Biochemist: The target is a HipA N-terminal subdomain 1 domain-containing protein from Kosmotogaceae: MRKAVLYYRAEPDRKIPIGFLVFDGKHYSFEYDETALKNSETSSLIDILPFSRQTVTYSNKLFPFFSRRLPDKKRRDYHTILDRFGIRNNAELELLFVNNGRLPTDNFEITEIR

The starting antibody Fv, numbered sequentially along each chain, is: VH: DVQLQESGPSLVKPSQTLSLTCSVTGDSITNFPWSWIRKFPGNRLEYMGYVFGKRMRDYNPSLKSRISITRDTSKNQYYLDLNSVTTEDTATYYCANNNDDYWGQGTLVTVSA VL: DIVLTQSPATLSVTPGNSVSLSCRASQSIIFRVHWYQQKSHESPRLLIKYALILESGIPSRFRGRGRGTRFRLSINSVETEDFGMYFCQQSNSYPLTFGGGTKLEIK

Predicted structure:
């Protein structure tokens, strides 16, 4: 079972937990942090996210919110990236975690509990 | 900047419960997973478990019947309770968020009659 | 449980020389290995995460490499402040486990 925290970087050196991404070996699940749901700073961020506020969201595939942070599989260097990290299978979680799922266009980051 | 400090007894008798406190300053304990890690004589490290939020906990299976990690957000503290200790539980105990490389100084706990 | 076997247990080196420390996993952990340094009377300090990524503030003489089951930590031109214990840790599966450590000591 793999577990990670979705954070929002409110300041360069301050991050706030938003929710939890879990993979049980078969299915992905996402659940919001209860404090984040009640916190006025984070509640409006949650309104634009594609996950249920009331229940755990499940999927057979990595949610688009997370998978859009991965290198495009059509890139010429995609397999070079996999080889650099020793990834033999198409391991989306591994690629997601090596750079904390960061994008230059937002302040979200994903940190595996390790 | 985050700082961690362990506190609790340095000597515990066999069959008793080992109870330690980790005091956290510089951030809210609601923001990170918080771990207990211990170092035995002979330099062997053991990851004991963590707590995060109300629901996320994983304990080392070798300790699962004896260990509890809890938190008090109003005091910004988290705790280790290890039941039914033996001399094999003698170790230096660290509180940590090892993901972000925050560690306490460690506290030696000796289990002895 | 995933067992991490570090070798050698002790490594004696003269400052200025280079060393390589080994960590072997009992099953594939892909690249999910992290390296810690612990000096006497100090807490562990993260050096390298995910086999290859040097932590901020760590000197570039430290380098990680490996994948699958075989990993190495290299220290080019060992300095006097580098002596101490080195541990590998895996985050591939629970329980999280550490290697037995390598003591780096002055020759």
């Amino acid at each position: 079972m793999r577990k990670a925290v979705l954070y929002y970087r409110a300041e360069p050196d301050r991050k706030i937990p938003i929710g939890f991404l879990v993979f049980d070996g078969k299915h992905y699940s996402f659940e919001y942090d209860e404090t984040a749901l009640k916190n006025s700073e984070t509640s409006s961020l949650i309104d634009i996210l594609p996950f249920s506020r009331q229940t755990v969201t499940y999927s057979n595939k990595l949610f688009p919110f997370f998978s859009r942070r991965l290198p495009d599989k059509k890139r010429r260097d995609y397999h070079t990236i996999l080889d650099r990290f020793g990834i033999r299978n198409n391991a989306e979680l591994e690629l997601l975690f090596v750079n904390n799922g960061r994008l230059p266009t937002d302040n979200f980051e994903i940190t595996e509990i390790r | 900047d985050v700082q961690l400090q362990e506190s609790g007894p340095s000597l515990v008798k066999p069959s008793q419960t080992l109870s330690l406190t980790c005091s956290v300053t510089g951030d809210s304990i609601t923001n990170f997973p918080w771990s207990w890690i211990r170092k035995f004589p002979g330099n062997r490290l053991e990851y004991m478990g963590y707590v995060f939020g109300k629901r996320m906990r994983d304990y080392n299976p070798s300790l699962k019947s004896r260990i509890s990690i809890t938190r008090d957000t109003s005091k910004n503290q988290y705790y280790l309770d290890l039941n039914s200790v033996t001399t094999e539980d003698t170790a230096t105990y660290y509180c940590a968020n090892n993901n972000d490389d925050y560690w306490g100084q460690g506290t030696l706990v000796t289990v002895s009659a | 449980d995933i067992v991490l076997t570090q070798s050698p247990a002790t490594l004696s080196v003269t400052p200025g020389n280079s060393v390589s420390l080994s960590c072997r996993a009992s099953q594939s952990i892909i690249f999910r290995v992290h390296w810690y340094q612990q000096k006497s009377h100090e807490s562990p300090r993260l050096l390298i995460k995910y086999a290859l990524i040097l932590e901020s503030g760590i000197p570039s003489r430290f380098r990680g490499r490996g994948r699958g089951t075989r990993f190495r930590l290299s220290i080019n031109s060992v300095e006097t402040e580098d002596f101490g214990m080195y541990f590998c840790q895996q985050s591939n599966s629970y329980p999280l486990t550490f290697g037995g450590g390598t003591k780096l000591e002055i020759k």

Structural biologist: All structures and binding outcomes here are computed predictions, not measurements.

Biochemist: What happens with heavy-chain Y50L/D100S and light-chain N92G?

Structural biologist: The predicted effect is strongly negative. Originally, heavy-chain Tyr50 rests against target Ile113, and heavy-chain Asp100 forms a salt bridge with target Lys15. The mutant cannot be placed reliably, so losing those contacts is only a possible cause.

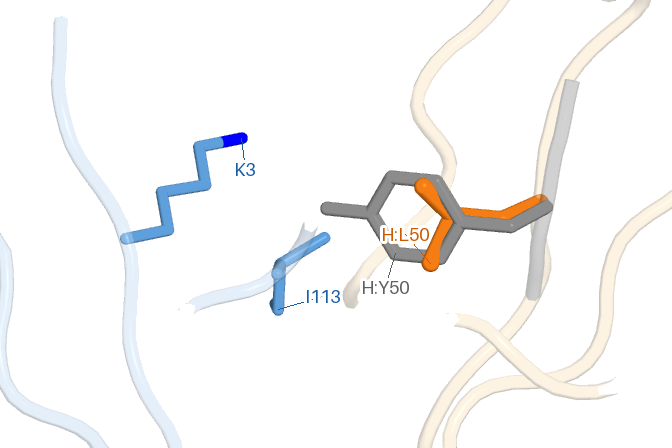
Heavy-chain Y50L near target Lys3 and Ile113, with the old side chain gray, the new one orange and target residues blue. Only one of the repeated predictions is pictured each time, with dashes for its possible hydrogen bonds; the text goes by what most predictions agree on, which may be fewer bonds.

Biochemist: And heavy-chain T30I/F32V/F52I?

Structural biologist: Far inferior to the start by the score. Heavy-chain Phe52 covers target Val5, Pro17 and Phe20, while heavy-chain Phe32 meets target Lys15. The new arrangement is uncertain, but isoleucine may cover that hydrophobic patch less well than a ring.

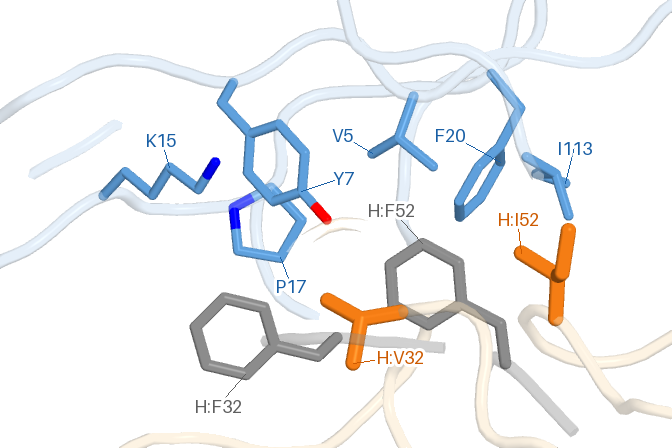
Heavy-chain F32V/F52I near target Val5, Lys15, Pro17 and Phe20.

Biochemist: What about heavy-chain Y50I with light-chain Y50E?

Structural biologist: Its predicted effect is strongly negative, with no dependable complex. The ring against target Ile113 is removed, and the light-chain glutamate might repel target Glu112, which the tyrosine only grazes.

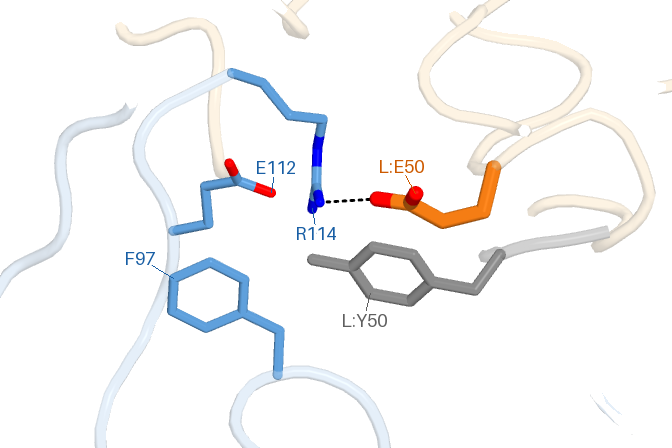
Light-chain Y50E near target Phe97, Glu112 and Arg114.

Biochemist: How does heavy-chain R55T/D100F fare?

Structural biologist: It scores as far inferior. Heavy-chain Arg55 pairs with target Glu31 and Glu34, and heavy-chain Asp100 with target Lys15. Removing both complementary charges probably hurts, though the mutant's contacts are unresolved.

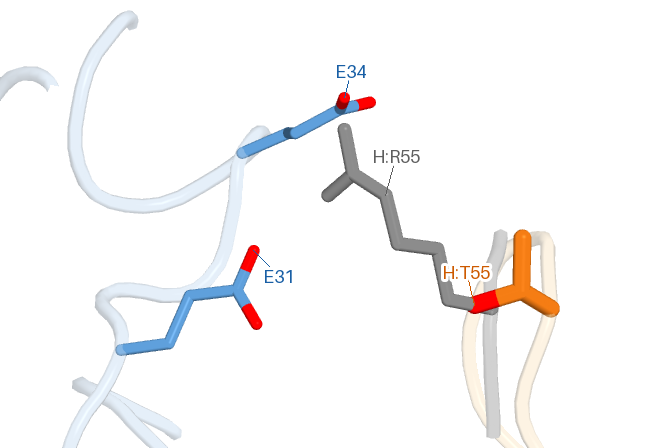
Heavy-chain R55T near target Glu31 and Glu34.

Biochemist: And heavy-chain N98L with light-chain N92G?

Structural biologist: The predicted effect is positive, making this the incumbent, the design to build on. Heavy-chain Asn98 hydrogen-bonds to the backbone of target Arg114; leucine bonds to that residue through its own backbone and adds packing. Heavy-chain Pro33 also gains contact with target Ile113. Light-chain position 92 has no steady contact either way, so leucine seems the likelier contributor, although neither mutation is isolated.

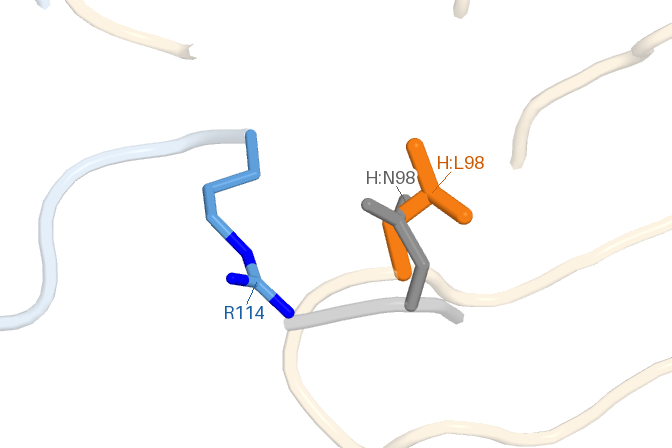
Heavy-chain N98L beside target Arg114.

Biochemist: What does heavy-chain F52K/R57K/N99G do?

Structural biologist: By the score it is far inferior to the incumbent, and its placement is unreliable. Plausibly, heavy-chain Lys52 brings an unwelcome charge to the hydrophobic patch, while glycine forfeits heavy-chain Asn99's hydrogen bonds to the target backbone at Glu112 and Arg114.

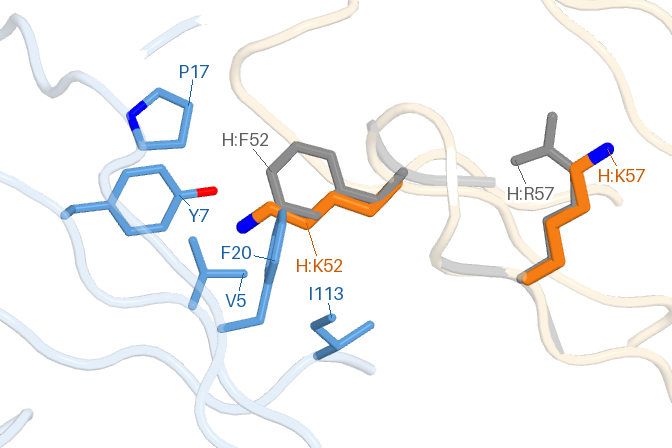
Heavy-chain F52K/R57K, overlaid on the earlier pose, near target Val5, Pro17 and Phe20.

Biochemist: How about heavy-chain L98I with light-chain I30W/H34F?

Structural biologist: The predicted effect is about neutral, so the incumbent stays. Isoleucine preserves leucine's contacts with target Arg114. Light-chain Phe34 keeps histidine's packing there without its hydrogen bond, and light-chain position 30 shifts from target Gly86 to Ile87. New hydrogen bonds to target Arg114 from elsewhere may offset the losses.

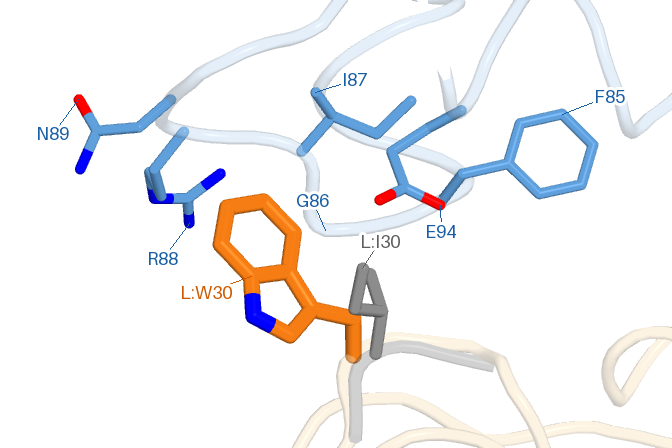
Light-chain I30W near target Gly86 and Ile87.

Biochemist: And heavy-chain L98D with light-chain K49M?

Structural biologist: Strongly negative in the prediction. Aspartate loses leucine's contacts with target Arg114, and methionine makes no steady contact. Despite the arginine's charge, nonpolar packing appears to suit this spot better than an acid.

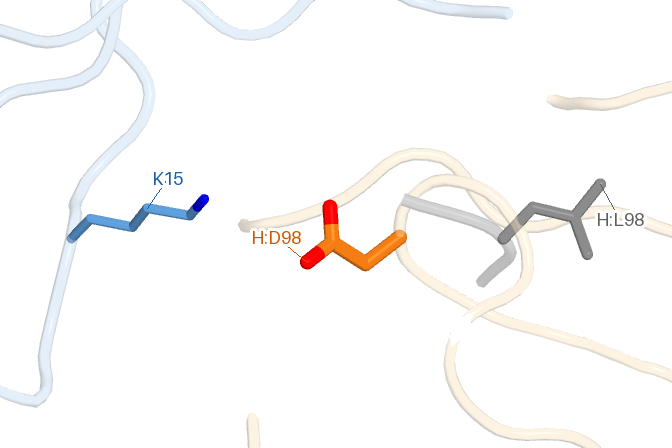
Heavy-chain L98D near target Lys15, with the old binder overlaid on the new pose.

Biochemist: What of heavy-chain P33Y/D58Q with light-chain L96D?

Structural biologist: That mutant scores as far inferior. In the incumbent, heavy-chain Pro33 touches target Ile113, heavy-chain Asp58 pairs with target Lys3, and light-chain Leu96 lies against target Arg114. Without a trustworthy new structure, the blame cannot be divided.

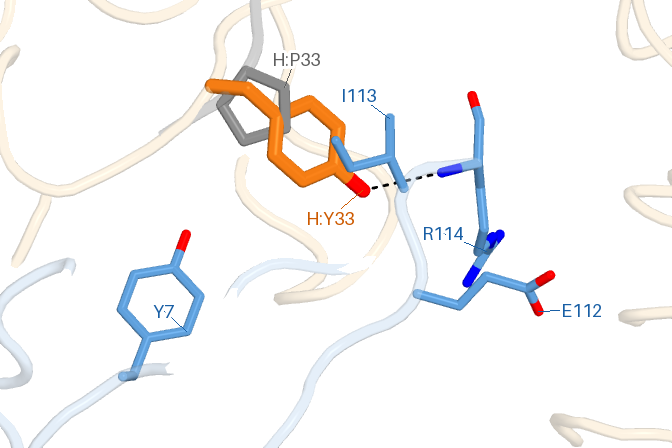
Heavy-chain P33Y near target Tyr7 and Ile113.

Biochemist: And heavy-chain L98Y with light-chain V33L?

Structural biologist: A large negative effect is predicted, with no clear binding geometry. Light-chain Val33 has no steady target contact, so tyrosine may be too bulky for leucine's place beside target Arg114, though an indirect light-chain effect remains possible.

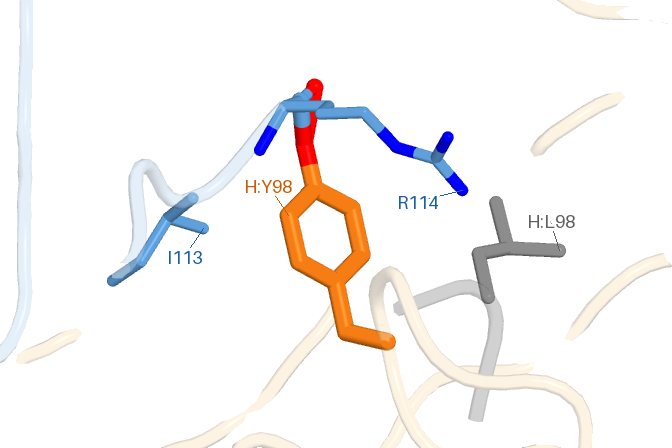
Heavy-chain L98Y near target Ile113 and Arg114.

Biochemist: What about heavy-chain Y50L/D58P with light-chain S91D?

Structural biologist: Far inferior by the score. The original residues contact target Ile113, Lys3 and Arg114, respectively. The new contacts are uncertain, but proline cannot keep the salt bridge and might distort the backbone.

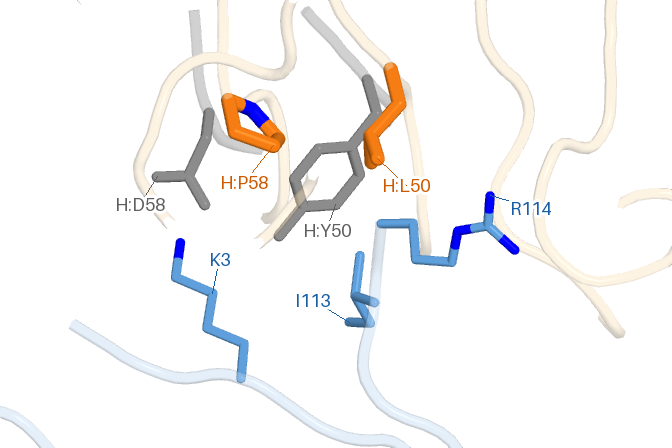
Heavy-chain Y50L/D58P near target Lys3, Ile113 and Arg114.

Biochemist: How does light-chain F31L/R32S fare?

Structural biologist: It is superior by the score and becomes the incumbent. Light-chain Arg32 pairs with target Glu94 and Glu112 but sits close to positively charged target Arg2. Serine instead hydrogen-bonds to target Arg2 and Glu94, while leucine retains phenylalanine's contact with target Phe85. Relieved repulsion may outweigh the lost salt bridges.

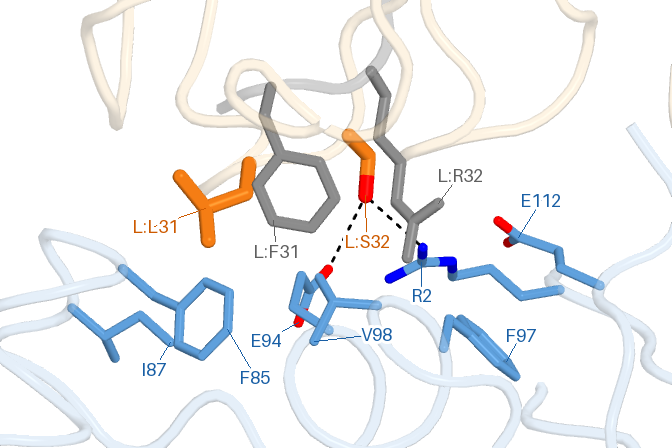
Light-chain F31L/R32S near target Arg2, Phe85, Glu94 and Glu112.

Biochemist: And heavy-chain N31T with light-chain I53M/S91N?

Structural biologist: The predicted effect is negative. Heavy-chain position 31 loses target Lys15 and Pro17. Light-chain position 91 trades hydrogen bonds with target Arg2 and Glu112 for contacts with target Ile113 and Arg114. Methionine's new packing against target Val98 apparently cannot compensate.

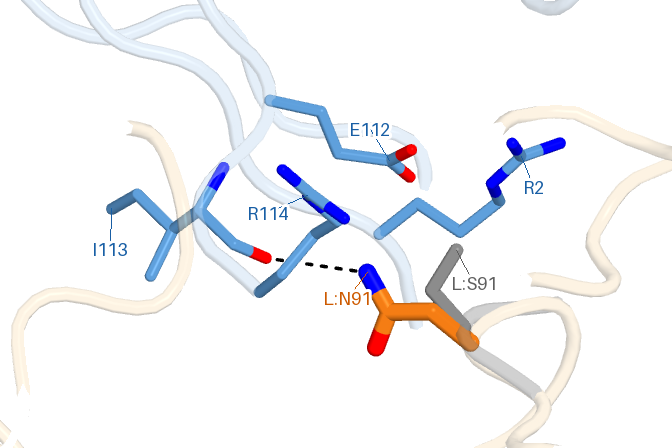
Light-chain S91N near target Arg2, Glu112, Ile113 and Arg114.

Biochemist: What about heavy-chain I29V with light-chain S93E?

Structural biologist: It scores as inferior. Neither position steadily touches the target, before or after, so direct contacts don't explain it. Heavy-chain Asn31 loses target Lys15 and Pro17, perhaps through a loop shift.

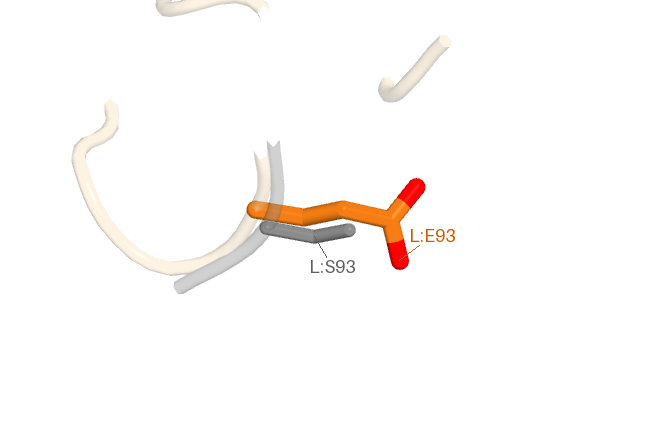
Light-chain S93E, with no target residue close enough to draw.

Biochemist: And heavy-chain F32G/G53S/R57F?

Structural biologist: The predicted effect is positive, and all three carry forward. Glycine gives up packing against target Tyr7 and Lys15, while heavy-chain Asp100 regains its salt bridge to that lysine. Removing the ring may make room for the pair, but the other mutations, despite little contact, could contribute.

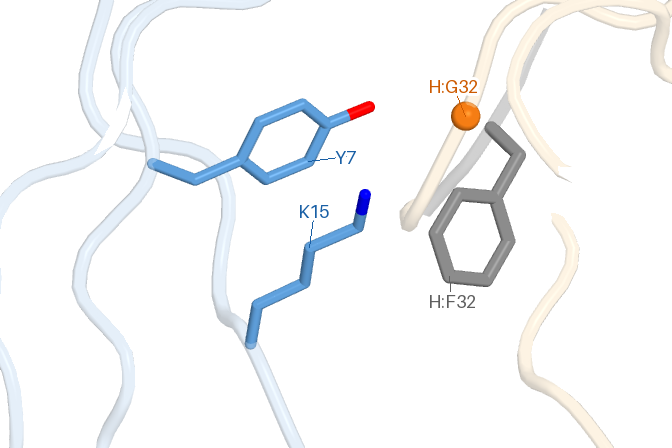
Heavy-chain F32G near target Tyr7 and Lys15.

Biochemist: What does heavy-chain D100W with light-chain S91T do?

Structural biologist: It comes out far inferior by the score, with no credible placement. Tryptophan cannot form the salt bridge to target Lys15, and threonine's extra methyl might disturb serine's hydrogen bond to target Glu112.

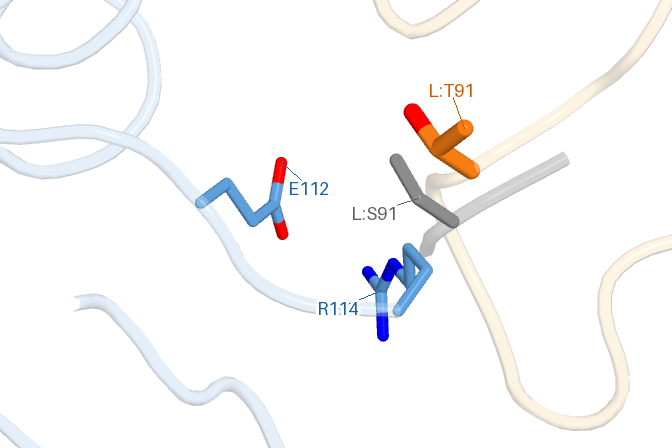
Light-chain S91T near target Glu112 and Arg114.

Biochemist: And heavy-chain Y50F with light-chain L31I/L52S?

Structural biologist: Superior by the score, this becomes the incumbent. Phenylalanine keeps the ring against target Ile113 and adds target Lys3. Isoleucine extends leucine's contact with target Phe85 to Gly86, Ile87 and Glu94. Light-chain position 52 releases target Phe85, which light-chain Ile53 picks up. Better combined packing may explain the gain.

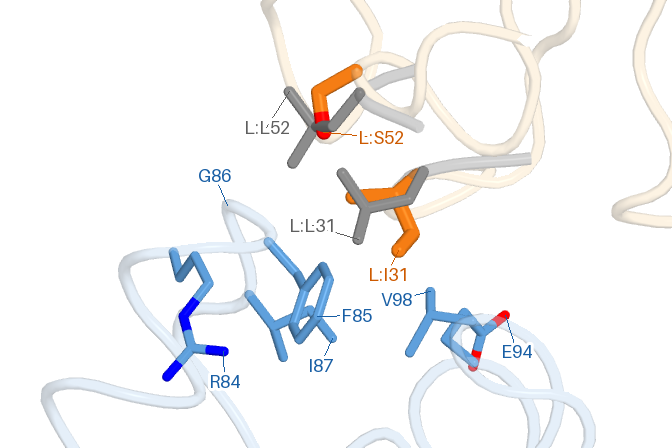
Light-chain L31I/L52S near target Phe85, Gly86, Ile87 and Glu94.

Biochemist: How about heavy-chain N99Y with light-chain I31L/Y50F?

Structural biologist: The predicted effect is strongly negative. Heavy-chain Tyr99 reaches target Asn100 but loses asparagine's bonds to the target backbone. Light-chain Phe50 lacks the hydroxyl that bonds to target Glu112, and light-chain Leu31 packs less widely. Each loss could matter.

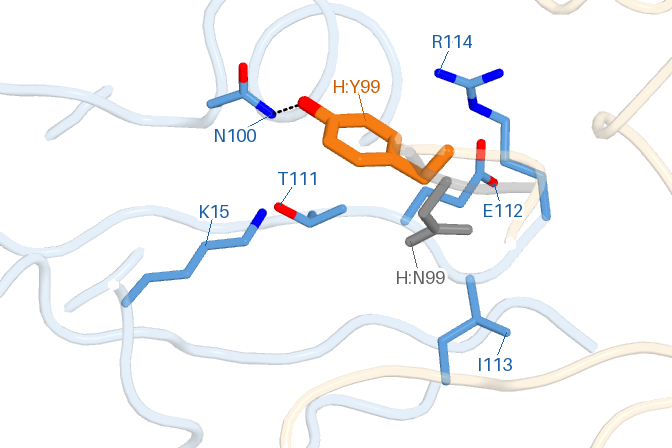
Heavy-chain N99Y near target Asn100, Thr111, Glu112 and Arg114.

Biochemist: Which design is best overall?

Structural biologist: The one carrying heavy-chain F32G/Y50F/G53S/R57F/N98L and light-chain F31I/R32S/L52S/N92G. It is far superior to the start by the score, with a confidently predicted interface: VH: DVQLQESGPSLVKPSQTLSLTCSVTGDSITNGPWSWIRKFPGNRLEYMGFVFSKRMFDYNPSLKSRISITRDTSKNQYYLDLNSVTTEDTATYYCANLNDDYWGQGTLVTVSA VL: DIVLTQSPATLSVTPGNSVSLSCRASQSIIISVHWYQQKSHESPRLLIKYASILESGIPSRFRGRGRGTRFRLSINSVETEDFGMYFCQQSGSYPLTFGGGTKLEIK

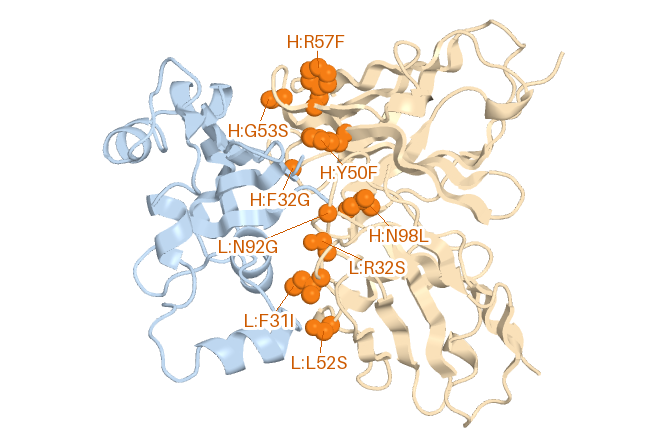
The final complex, with the target pale blue, the binder pale orange and side chains that differ from the start as orange spheres.

Biochemist: What does this target want from a binder?

Structural biologist: The mutations come in groups, so individual preferences are inferences. On the heavy chain, the predictions favor aromatic rings at 50 and 52, against target Ile113 and the Val5, Pro17 and Phe20 patch. They favor leucine or isoleucine at 98 against target Arg114, and asparagine at 99 for the nearby target backbone. Heavy-chain Arg55, Asp58 and Asp100 complement target Glu31, Lys3 and Lys15, respectively.

On the light chain, they favor isoleucine at 31 against target Phe85 and its neighbors, small hydrogen-bonding serines at 32 and 91 near target Arg2, and tyrosine at 50 for both packing and a bond to target Glu112.

They argue against removing those heavy-chain charges, losing the rings at heavy-chain 50 and 52, putting an acid or bulky ring at heavy-chain 98, or placing positive charge beside target Arg2.